# Designing a nanobody against a bromodomain-containing protein

The target is a bromodomain-containing protein from Bilateria: GSVQKHSKEKDTMLSTNTEHNSSAVELYCICRTPYDDSKFYIACDQCQDWFHGSCVGISKCEAEQLDTYSCPSCKQTSSRSSGNQNKLLTDEQWIEVHKVIRLLKVHKNAWPFLQPVDAAQVPDYYKIIKEPMDMTTIEEKTCSRKYETLNDFVKDVMQIFDNCRYYNARNTTFYKCADILEIYFVNKLKTLRSKLNDM

The starting nanobody, numbered sequentially along its chain: QVQLVESGGGLVQAGGSLRLSCAASGFISSNNAIWWYRQAPGKEREWVAAIYGGDSITWYADSVKGRFTISRDNAKNTVYLQMNSLKPEDTAVYYCNVIWRPGRRSEERYWGQGTQVTVSA

All structures and binding changes here are a computational model's predictions, not measurements.

## The loops facing target residues W111 and T173

The first design, E107R + R109Q, comes out far behind the starting nanobody in the prediction. In the binder's CDR3 loop, E107 lies against target residues T172, T173 and F174, and both E107 and R109 hydrogen-bond to T173. The mutant cannot be placed reliably, perhaps because these bonds are disrupted. The starting nanobody remains the template, the best design so far and the basis for the next.

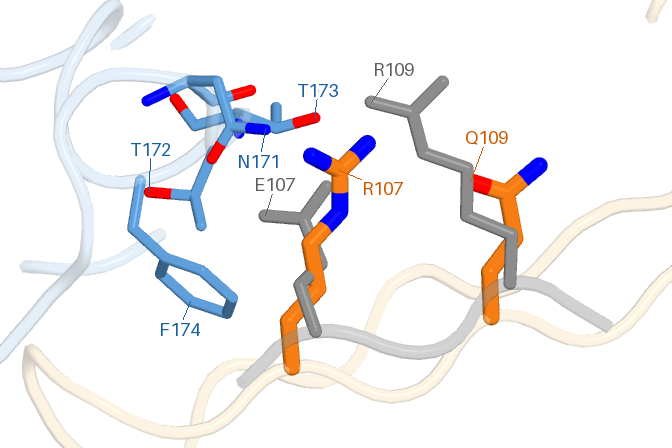
E107R + R109Q overlaid on the template's pose, with old side chains gray, new ones orange, and target residues N171 to F174 blue. Only one of the repeated predictions is pictured each time, with dashes for its possible hydrogen bonds; only those that persist from model to model count as bonds in the text.

With I99S + G103V, predicted affinity decreases sharply. In CDR3, I99 nestles against the target's W111, T173 and F174, while G103 grazes its D124 and Y167. The new binding position is uncertain, but serine offers less nonpolar surface, and valine may restrict a bend that glycine allows.

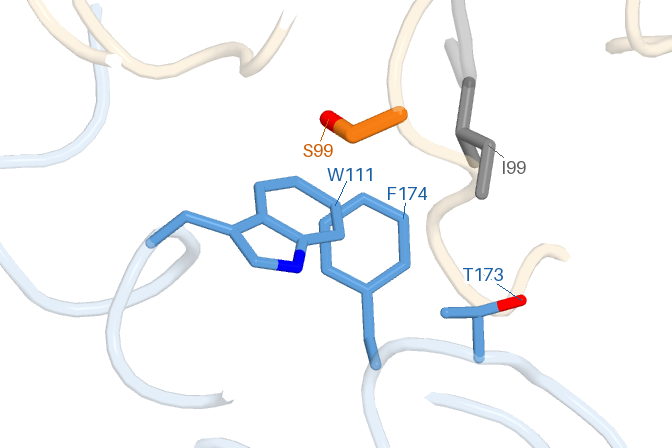
I99S overlaid on the template's pose, beside target residues W111, T173 and F174.

Predicted binding is also greatly reduced for W59Y + I99T. W59 in CDR2 rests on the target's H107 and K108 and hydrogen-bonds to its backbone at V106 and H107. No dependable arrangement emerges for the mutant. Tyrosine may not reach the same partners, and threonine puts a hydroxyl in a largely nonpolar spot.

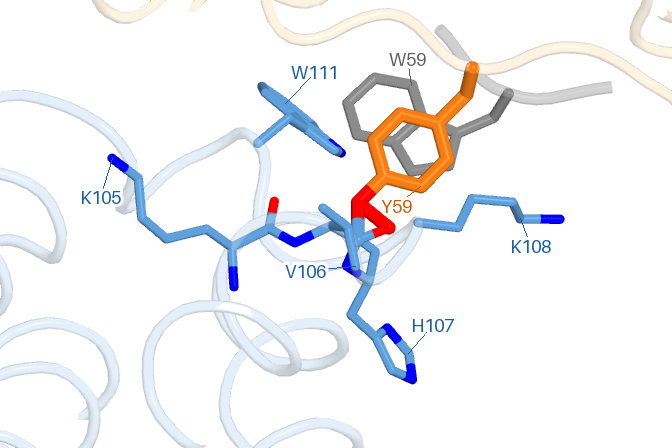
W59Y with target residues K105, V106, H107, K108 and W111.

A33Y + G103N falls far behind the template in the prediction. A33 in CDR1 sits directly against the target's W111, where a tyrosine ring may not fit. However, the model cannot settle where this design binds, and losing the binder's G103 could matter as much.

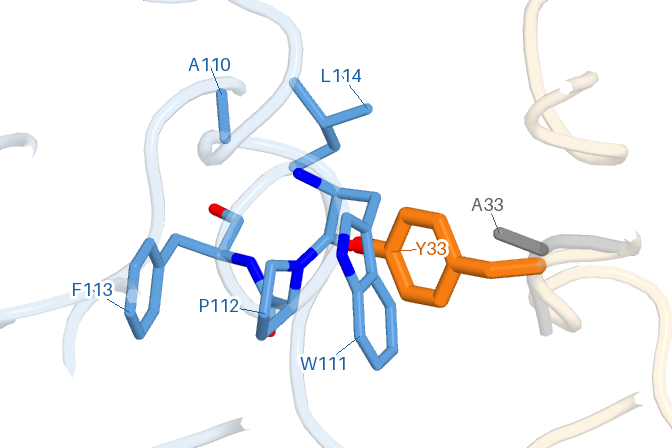
A33Y overlaid on the template's pose, near target residues A110 to L114.

## Around target residues L114, Q121 and Y167

F27Y + Y52D leaves predicted binding essentially unchanged. In CDR1, F27 touches the target's Q121, whereas Y27 leans on its D118 and hydrogen-bonds to it. In CDR2, Y52 covers target residues W111, L114 and Q115, but the shorter D52 reaches only L114. New contacts from the binder's S29, N31 and I57 may help offset that loss. The template stays the same.

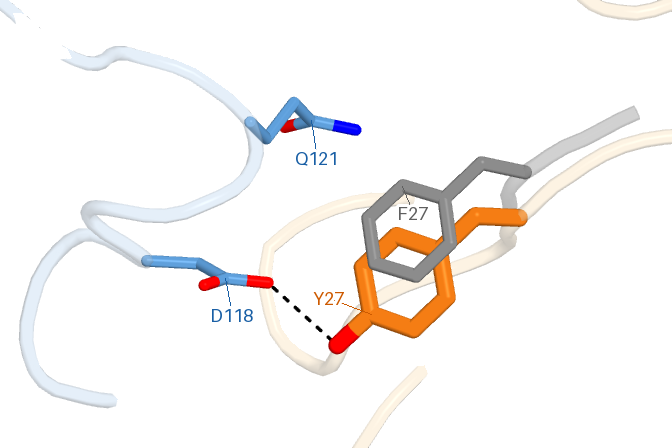
F27Y beside target residues D118 and Q121.

For S29R + R101K, predicted affinity decreases steeply. K101 in CDR3 keeps arginine's contacts with the target's Y167 and F174 and even adds a hydrogen bond to its N168. The cost may lie in CDR1, where R29 loses serine's hydrogen bond to the target's Q121, and neighboring N31 and N32 lose hydrogen bonds too.

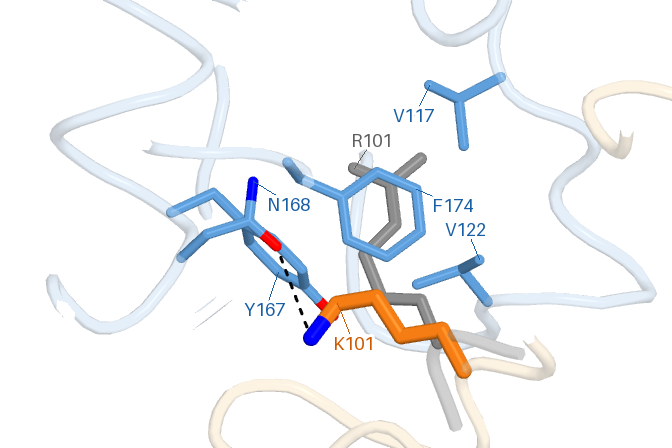
R101K among target residues V117, V122, Y167, N168 and F174.

Y52E + R105Y comes out about level in the prediction and is not kept. Like aspartate, E52 retains contact only with the target's L114. In CDR3, Y105 loses arginine's backbone hydrogen bond to the target's Y167 and only skims its A169. Neither original side chain appears indispensable.

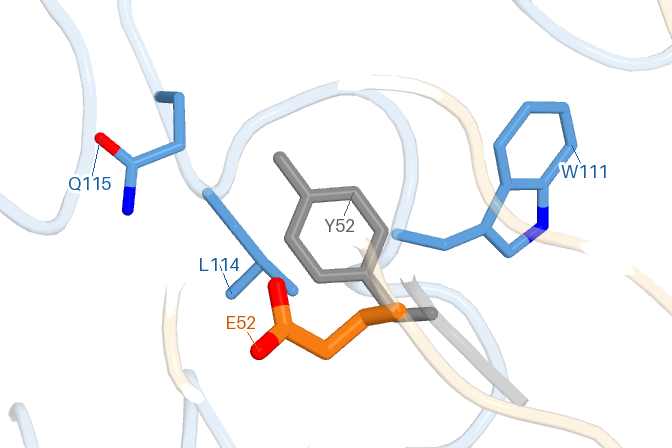
Y52E facing target residues W111, L114 and Q115.

Predicted binding is reduced by R101P + R105N. P101 leaves the target's Y167 and F174 for its Q121 and V122, and binder residues 104 and 105 lose their backbone hydrogen bonds to Y167. The previous design tolerates that loss at 105, so suspicion falls on the short, rigid proline.

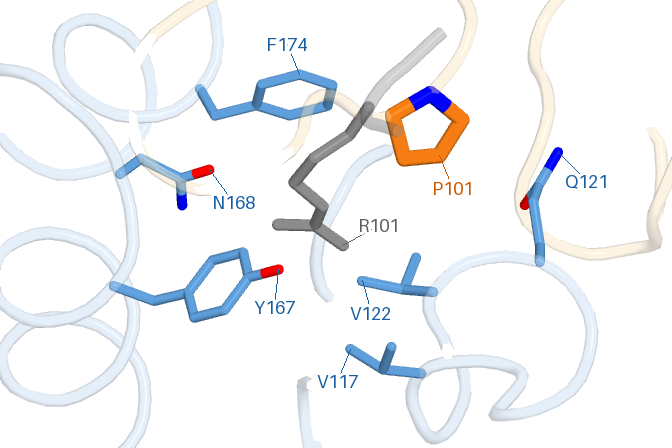
R101P with target residues including Q121, V122, Y167 and F174.

S29Y + R101I also comes out behind in the prediction. Y29 gives up serine's hydrogen bond to the target's Q121, while I101 still touches its F174 but no longer Y167. Tyrosine may be too bulky, isoleucine too short, or both.

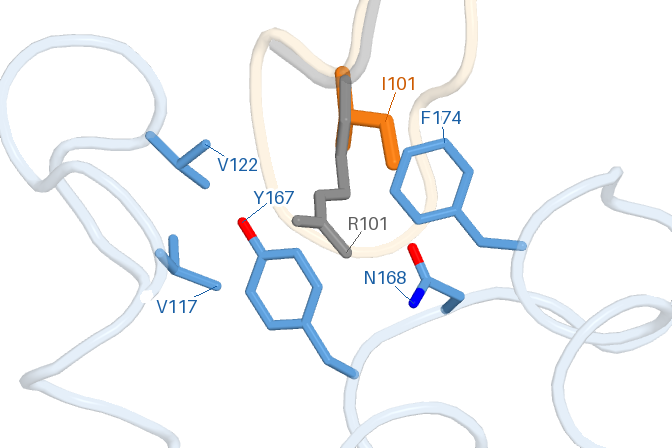
R101I near target residues V122, Y167, N168 and F174.

## CDR3 and the target's aromatic side chains

I57D + I99F + E107Y brings a large decrease in predicted affinity. In the template, I57 of CDR2 touches the target's L114, while I99 and E107 meet its T173 and F174. The mutant has no trustworthy placement. A charge beside leucine, crowding at 99 and the removal of glutamate's hydrogen bonds are all plausible causes.

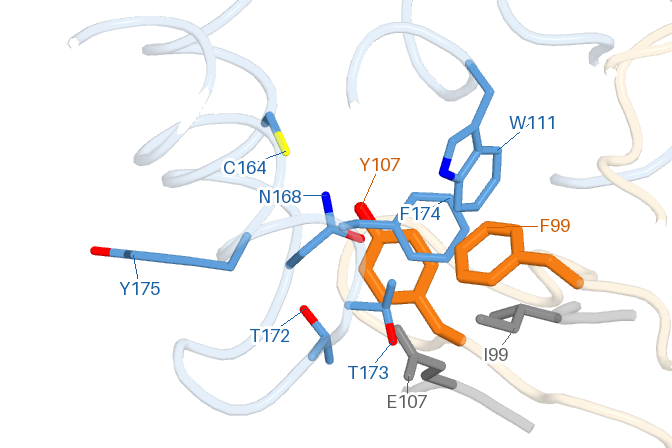
I99F + E107Y overlaid on the template's pose, with target residues including W111, T172, T173 and F174.

With I99G + P102E, predicted binding is again greatly reduced, and the binding position is unclear. Glycine removes the side chain that meets the target's W111, T173 and F174. The binder's P102 only brushes the target, though it may help shape CDR3.

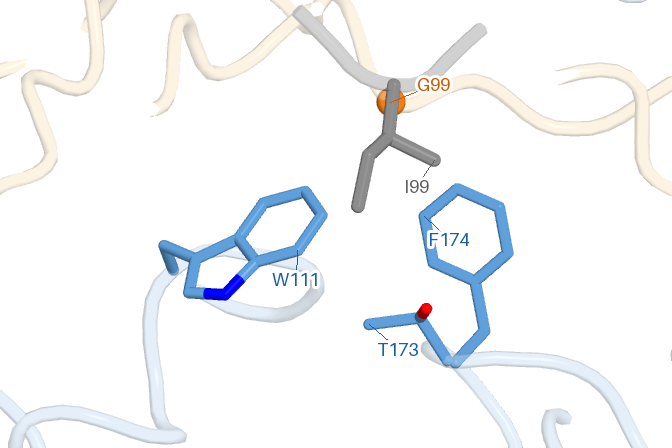
I99G beside target residues W111, T173 and F174.

I99V + R104F comes out ahead in the prediction and becomes the template. V99 loses the target's W111 but keeps its T173 and F174. Valine resembles threonine without the hydroxyl, suggesting that this position suits a modest, nonpolar side chain. F104 gives up arginine's hydrogen bond to the target's Y166, yet keeps its own backbone bonds and still lies against target residues I128, Y166 and Y167, a natural setting for an aromatic ring. The binder's W47 and R105 also gain contacts. Neither mutation can be credited alone.

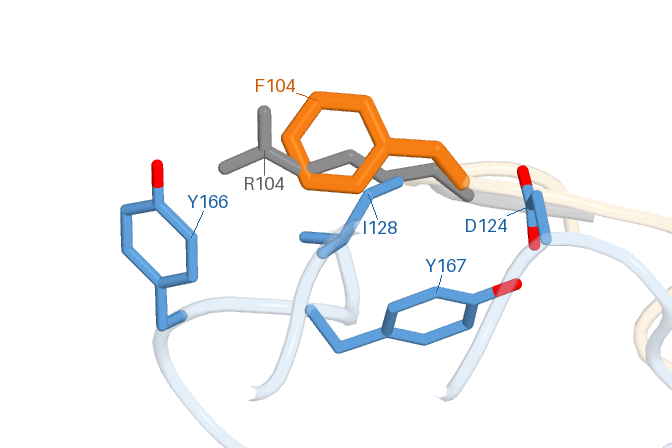
R104F with target residues D124, I128, Y166 and Y167.

Predicted affinity increases when W100L + P102R is added, and both mutations carry forward. These CDR3 positions explain little: L100 touches the target's Q121 as tryptophan does, and R102, like proline, makes only glancing contact. The benefit may be indirect, since in CDR1 F27 now reaches the target's A120 and S29 hydrogen-bonds to its D118.

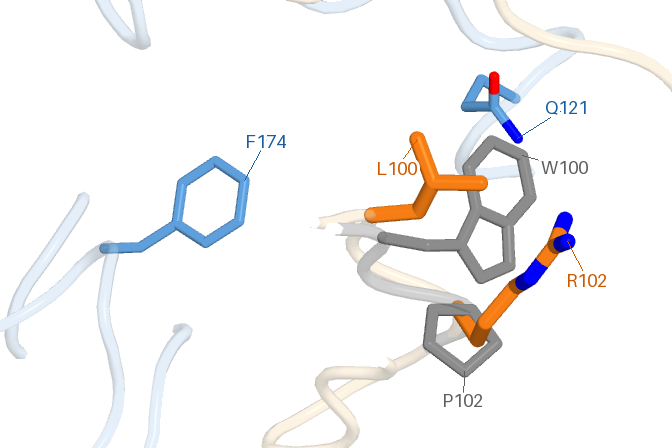
W100L + P102R with target residues Q121 and F174.

## CDR2 and its neighboring loops

G53L + I57L + R105G improves predicted binding and gives a new template. In CDR2, position 53 has no consistent target contact before or after, while L57 trades a faint touch on the target's L114 for nonpolar contact with its V106. In CDR3, G105 sheds arginine's contacts with target residues Y166, N168 and A169 but keeps the backbone hydrogen bond to Y167, which needs no side chain. Better packing at 57 is one possible explanation, though it is not tested separately.

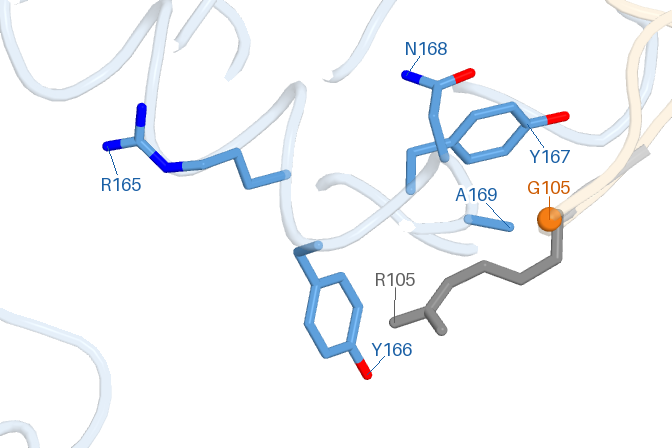
R105G alongside target residues R165 to A169.

Against this template, S29H + Y52F + R101L decreases predicted affinity. H29 hydrogen-bonds to the target's D118 but lacks serine's backbone bond to Q121, a residue that the binder's F27 and L100 also stop touching. F52 loses the target's W111. L101 keeps arginine's contacts with the target's V122, Y167 and F174, so the visible losses lie elsewhere, although removing the charge could matter.

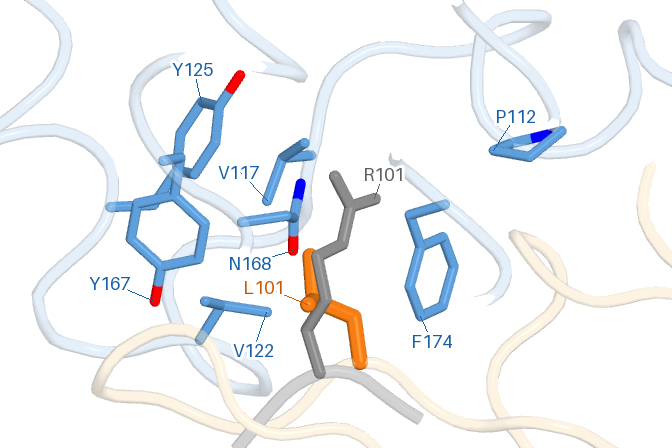
R101L among target residues including V122, Y125, Y167 and F174.

## What the target wants from a binder

The best design carries G53L + I57L + I99V + W100L + P102R + R104F + R105G and comes out far ahead of the start in the prediction, with a confidently modelled interface.

Its sequence is: QVQLVESGGGLVQAGGSLRLSCAASGFISSNNAIWWYRQAPGKEREWVAAIYLGDSLTWYADSVKGRFTISRDNAKNTVYLQMNSLKPEDTAVYYCNVVLRRGFGSEERYWGQGTQVTVSA

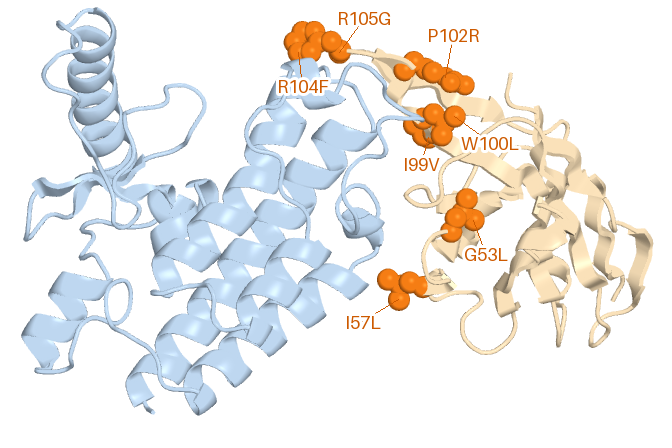
The final complex, with the target pale blue, the binder pale orange, and side chains that differ from the start as orange spheres.

In the binder's CDR3, the predictions favor valine or isoleucine at 99 against the target's F174, and arginine at 101 along its V122, Y167 and F174. They favor phenylalanine at 104 on the target's I128, Y166 and Y167, supported by backbone hydrogen bonds from binder residues 103 to 105. The binder's E107 and R109 supply hydrogen bonds to the target's T173.

In the other loops, the favored pattern is a small serine at 29 near the target's Q121, alanine at 33 against its W111, leucine at 57 on its V106, and tryptophan at 59 over its H107 and K108. Binder positions 52 and 105 appear more tolerant.

The predictions disfavor designs with glycine, polar or aromatic residues at binder position 99, bulky residues at 29 or 33, or replacements for W59, R101, G103, E107 or R109. Because every design combines mutations, these preferences for individual positions remain inferences.